Mutations in a minibinder against a Mesorhizobium DUF1795 protein

Target, a DUF1795 domain-containing protein from unclassified Mesorhizobium: MRIEFYGLHFDLPSDWADRTDNVPEGVPTLALPSGVGAFQFTIARYAGGKHPRVSIVALRSMLAEFCRKQPRAFDDPVTNMGKVFSVGCVSHDLSETLGVWYLSNGSDVVLATYLGLSFDHPEVASELAEVRQSIATMDF

Starting minibinder, 68 residues: MYTIEKDNGTYYVNVFRYENEDDESSLFPKFKDMESGEFDTAEEALAYIKENGFDDIETVEELEELLQ

Co-folded model of the target and the binder:
Amino acid sequence: MRIEFYGLHFDLPSDWADRTDNVPEGVPTLALPSGVGAFQFTIARYAGGKHPRVSIVALRSMLAEFCRKQPRAFDDPVTNMGKVFSVGCVSHDLSETLGVWYLSNGSDVVLATYLGLSFDHPEVASELAEVRQSIATMDF
Amino acid sequence: MYTIEKDNGTYYVNVFRYENEDDESSLFPKFKDMESGEFDTAEEALAYIKENGFDDIETVEELEELLQ
């Protein structure tokens, strides 16, 4: 199913619900009603200046900085060159799973995250697969 | 956070601003917006970085070394 959420357009197969009102500071949030994780977004819109230039190098730098701050190890980053370009990685922990993606159209930047239960839960794998499809089909 | 690149003698700087920059307990940044600058010299690029509150690079030589 193709959806629009906070100006982002992407495919999301299942009926993920808007949980934004249930989280601190109103971070745009999607979750399955009986799911085990949350798919969240933060958006940096180009506000001005001379020349916006967000490259894949910039995204890799931002991802590396985010991952450095986390108390966990991540898989090697994966780059995608869809309608927008993206770089992301996943960490599997005994207590939780965290996926992180930075995306850009060259001017704006989106940070997308999936935070769910440990990889032992089968729902995590299916939710993460849908999230990966959303990242691959994202446009903004 | 900021990023900087040099391409064909031009310096490109992106500055990311956050609504929760002072929240040390947050693992998830909440973006406010992004501003960009384009400069003909390393001096101008470095001044822009410092004007935006970043002090990790003090001199032009340090900036140029980073961009190699």

The site on the target comprised strand residues including T42 to Y46, V109 and L111, a helical face from V57 to K69, and loops carrying E25, V27, A47 to S55 and Q70. Binding was never measured, and every structure and outcome here is a computed prediction. The starting binder could not be placed reliably on the target. Each round mutated the current lead, initially the starting design, and was compared with it.

Round 1. F31->S in a binder loop and E35->A in its third strand were a probable impairment. The mutations removed an aromatic ring and a negative charge, but neither design had a dependable binding mode, so no contacts could explain the result.

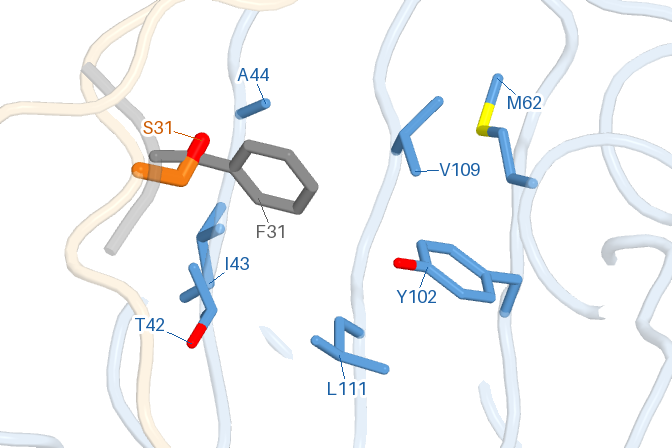
F31->S near target T42, A44 and Y102, with the old side chain gray, the new one orange and target residues blue. Only one of the repeated predictions is pictured each time, with dashes for its possible hydrogen bonds; the text goes by what most predictions agree on, which may be fewer bonds.

Round 2. With S26->I in the first helix and K30->R in the following loop, the binder likely ranked above the current lead, and it took over that role. A defined complex emerged, in which binder I26 grazed target K69 and binder R30 lay against target E25 and V27. Arginine plausibly suited the acidic E25, although neither mutation was tested alone.

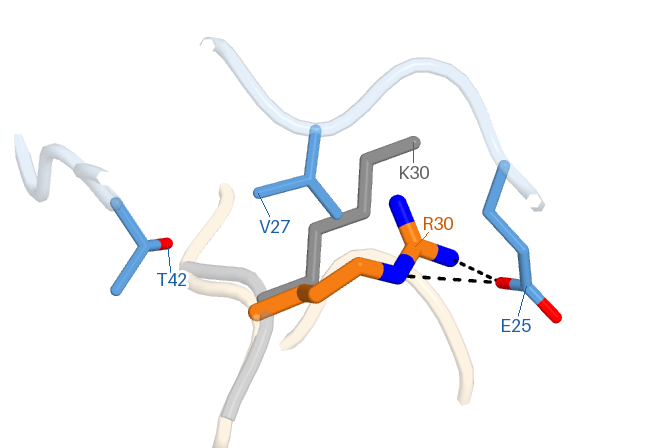
K30->R with target E25, V27 and T42.

Round 3. The predicted consequence of N14->L in the second strand and L27->M in the first helix was a loss in complex formation. Binder N14 had hydrogen-bonded to the backbone of target R53, while L27 had rested against target K69 and Q70, bonding to Q70 through its backbone. The variant could not be positioned reliably, and the responsible mutation was unclear.

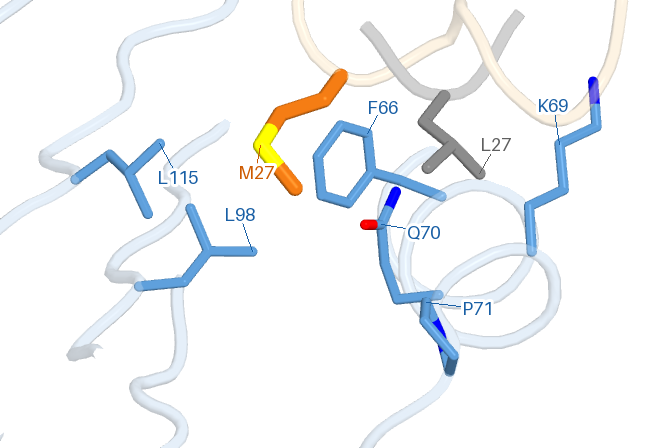
L27->M, overlaid on the earlier design's pose, near target F66, K69 and Q70.

Round 4. I26->M alone was a probable improvement and was carried forward. Methionine, like isoleucine before it, only brushed target K69, so the contacts did not explain the gain.

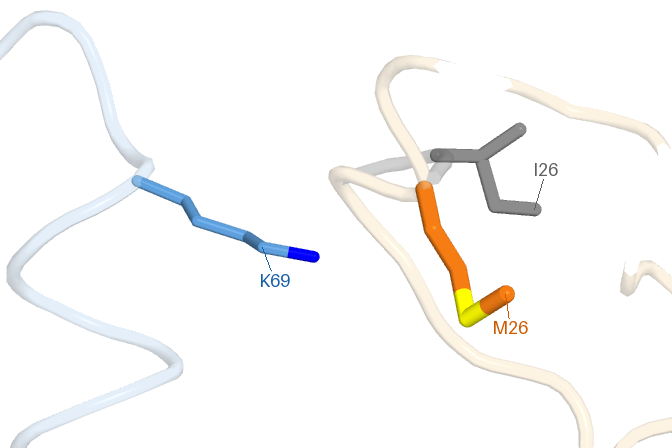
I26->M beside target K69.

Round 5. With N14->D and F16->V, both in the second strand, the binder likely ranked far below the current lead. Its placement became uncertain. Binder F16 had sat against the hydrophobic target residues A44, M62 and V109, which valine was probably too short to span. Aspartate also lacked the amide donor with which N14 could bond to the target R53 backbone.

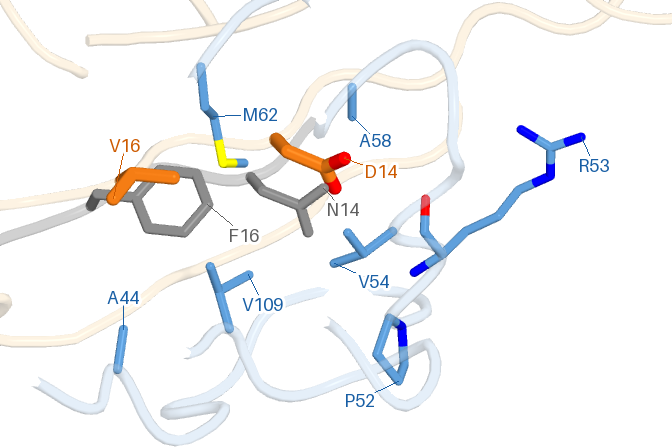
F16->V and N14->D with target A44, R53, M62 and V109.

Round 6. N14->L with M34->F in the third strand gave a predicted gain, and both were kept. Binder L14 traded the hydrogen bond to target R53 for nonpolar contact with V54. F34 retained methionine's contacts with target A44 and V54 and its backbone pairing with R45 and A47, while adding packing against R45, Y46, D108 and V109. The ring appeared to fill this pocket more fully, though its contribution was not isolated. Elsewhere, binder S36 gained hydrogen bonds to target Y46 and the H51 backbone, and binder E38 bonded to H51. Binder D7 lost its packing against target R53, and binder F31 lost contact with I43 and a backbone bond to T42.

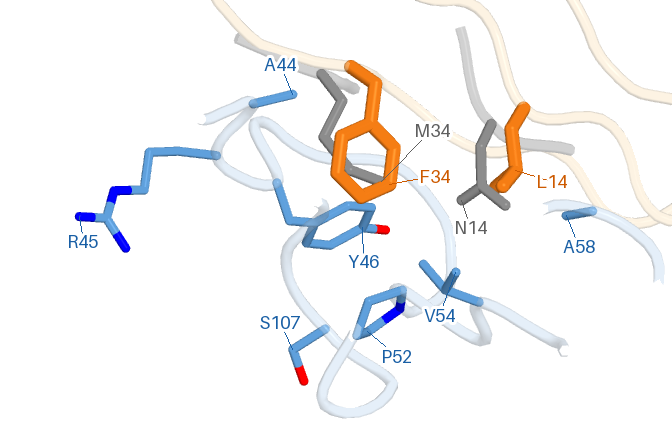
M34->F and N14->L among target A44, R45, Y46 and V54.

Round 7. Y12->D in the second strand, together with F34->V, was a probable severe impairment. No reliable complex remained. Binder Y12 had lain against target R53, and F34 had occupied the pocket by Y46 and V109. Each mutation replaced a ring with a much smaller side chain, so lost packing at either position could have been responsible.

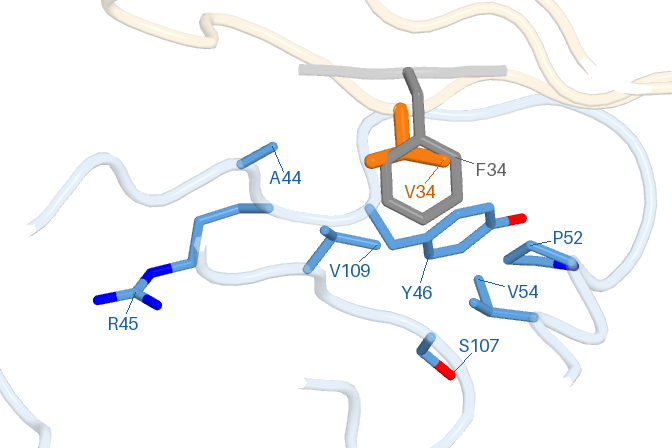
F34->V with target A44, Y46, V54 and V109.

Round 8. With L27->M and the loop mutation P29->V, the binder likely ranked far below the current lead. The model no longer settled on a binding mode. Binder L27 had contacted target K69 and Q70, and P29 had nestled against target F66 and L111. Proline restricts the backbone, so valine may have loosened the loop, but the two effects were not separated.

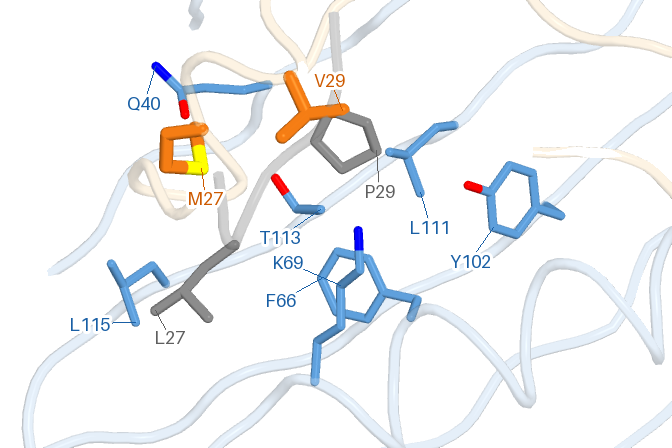
L27->M and P29->V, overlaid on the earlier design's pose, near target F66, K69 and L111.

Round 9. Y12->F with L27->M made no appreciable predicted difference, and the current lead stayed. Binder F12 still lay against target R53. M27 kept the backbone bond to target Q70, while its packing shifted from K69 and Q70 to Q70 and P71. This apparent tolerance of methionine pointed to P29->V as the likelier cause of the loss in round 8.

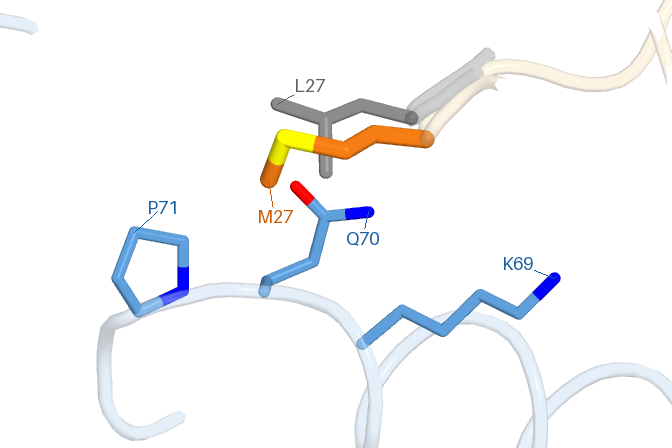
L27->M with target K69, Q70 and P71.

Round 10. Y12->F with S36->T in the third strand was a probable improvement, and the pair was carried forward. Binder F12 again covered target R53. T36 gave up serine's hydrogen bond to target Y46 but gained one to the K50 backbone, while preserving the packing against Y46 and the bonds to the G48 and H51 backbones. Binder F31 lost contact with target M62. Threonine's branched side chain favors strands and may have steadied this one, although it was not tested without F12.

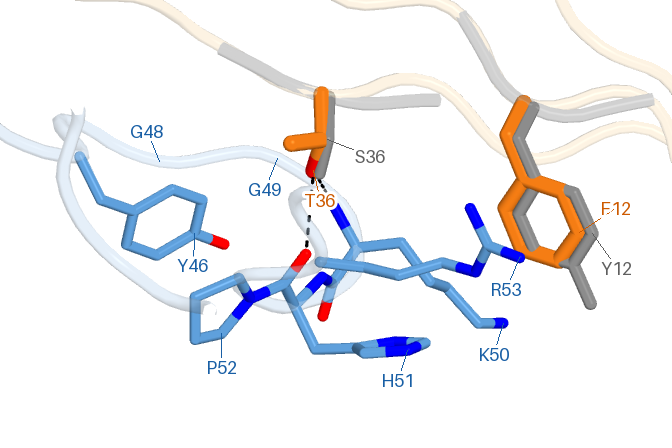
S36->T and Y12->F with target Y46, G48, K50, H51 and R53.

Round 11. With E38->K alone, in the third strand, the binder likely ranked far below the current lead. Lysine still touched target K50, but glutamate's hydrogen bond to target H51 disappeared. Losing that bond and placing a positive charge beside K50 probably both contributed.

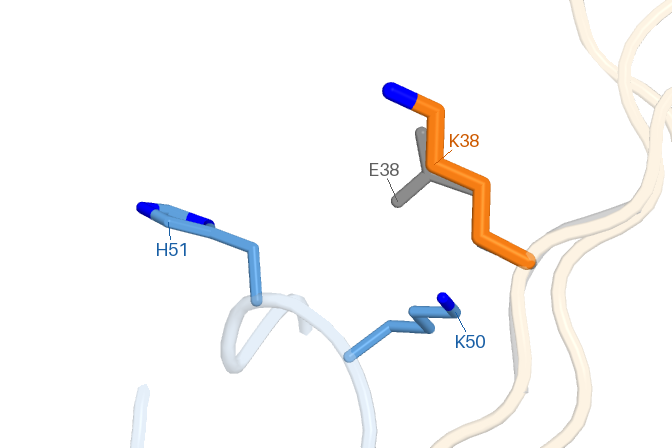
E38->K with target K50 and H51.

Round 12. The predicted consequence of E5->R in the first strand and F16->M was a large loss. The variant had no dependable placement. Binder E5 had formed a salt bridge with target R53, hydrogen-bonded to S55 and touched V57, and arginine would be expected to repel R53. Flexible methionine may also have covered target A44, M62 and V109 less well than the ring of F16.

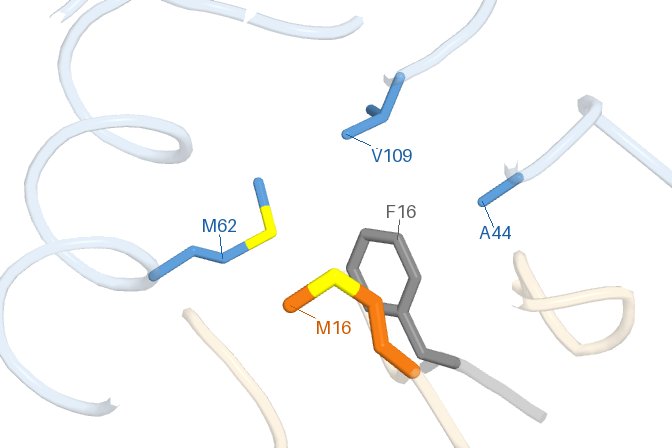
F16->M, overlaid on the earlier design's pose, with target A44, M62 and V109.

Round 13. F34->L alone was a probable severe impairment. The binder could no longer be placed with confidence. Leucine preserved hydrophobicity, so the pocket formed by target A44, R45, Y46, V54, D108 and V109 appeared to need the size and flat shape of phenylalanine as well.

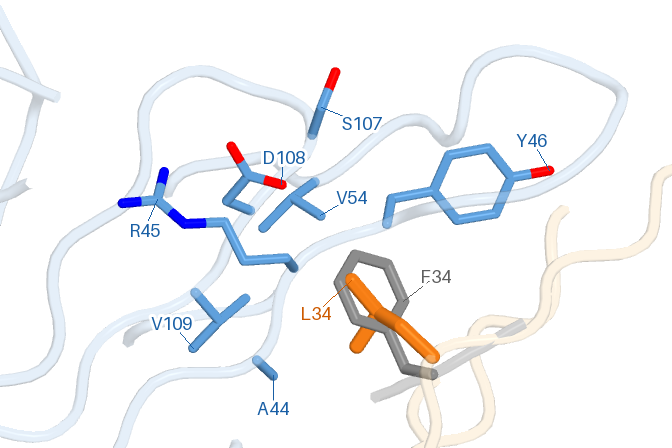
F34->L among target A44, Y46, V54, D108 and V109.

Round 14. With E5->R and L27->S, the binder likely ranked far below the current lead. Its position was again unresolved. Serine removed most of the side chain that had leaned on target K69, and arginine reversed the charge facing target R53. The recurrence of E5->R in a large loss suggested that this salt bridge mattered, though the mutation never appeared alone.

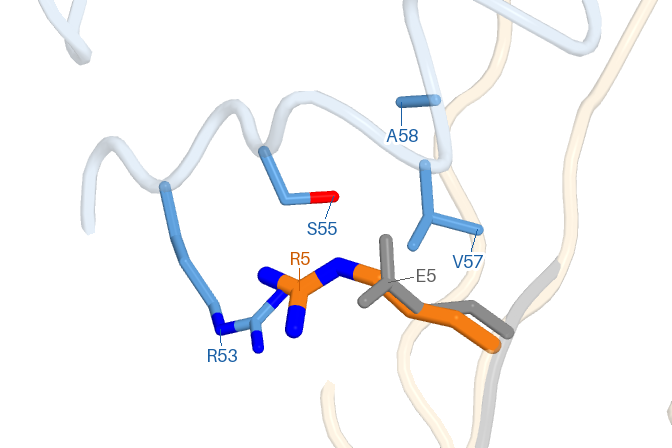
E5->R, overlaid on the earlier design's pose, with target R53, S55 and V57.

Round 15. The loop mutation F28->L with F34->Y gave a large predicted loss. Binder F28 had contacted target F66, L98 and T113, whereas L28 kept only T113 and moved toward V27, Q40, T42 and L111. Binder Y34 preserved the strand pairing and hydrogen-bonded to the target S107 backbone, but left D108 and V109. Binder P29 lost target F66, while binder F31 gained contact with L111 and a backbone bond to T42. The new contacts apparently did not compensate for the lost hydrophobic packing, and either mutation could have driven the decline.

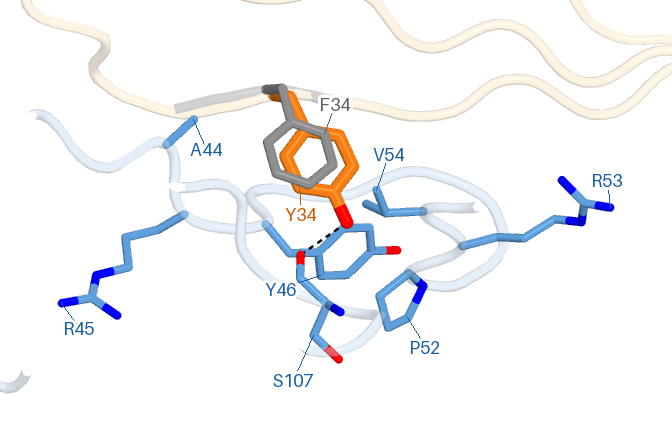
F34->Y with target A44, Y46, V54 and S107.

Round 16. D7->E in the first strand with E35->Q was a probable severe impairment. No well-defined complex was obtained. Binder D7 had formed a salt bridge with target R53, and E35 had rested against target A47 and G48. The longer acid may have misaligned that bridge, but the contacts did not readily explain so large an effect from such conservative mutations.

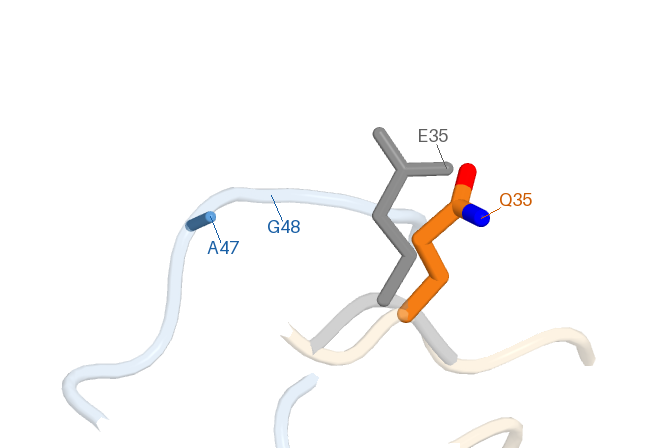
E35->Q with target A47 and G48.

The best design overall came from round 10 and carried Y12->F, N14->L, S26->M, K30->R, M34->F and S36->T. It was predicted to bind far better than the starting design, with a confidently modelled interface.

Final sequence: MYTIEKDNGTYFVLVFRYENEDDESMLFPRFKDFETGEFDTAEEALAYIKENGFDDIETVEELEELLQ

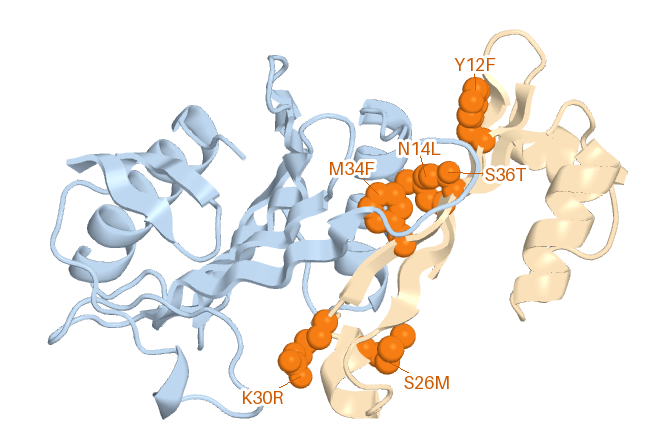
The whole final complex, with the target pale blue, the binder pale orange and side chains that differ from the start as orange spheres.

The predictions favored a binder whose third strand paired with the target backbone at R45, A47 and G48. The clearest side-chain preferences, each supported by a single mutation, were phenylalanine at binder position 34, in the pocket by target Y46, V54 and V109, and glutamate at position 38, beside target K50 and H51. Threonine at position 36 linked this strand to the backbone of the same loop.

On evidence from paired mutations, the predictions also favored binder F16 against target A44, M62 and V109, and binder F28 and P29 against target F66. Target R53 was best met by the acids E5 and D7 and an aromatic ring at position 12, while binder R30 formed a salt bridge with target E25. Position 27 appeared to accept leucine or methionine, and methionine was preferred to isoleucine at position 26 for no evident structural reason. The changes to avoid, by these predictions, were shrinking the interface phenylalanines, replacing the loop proline and placing positive charge beside target K50 or R53.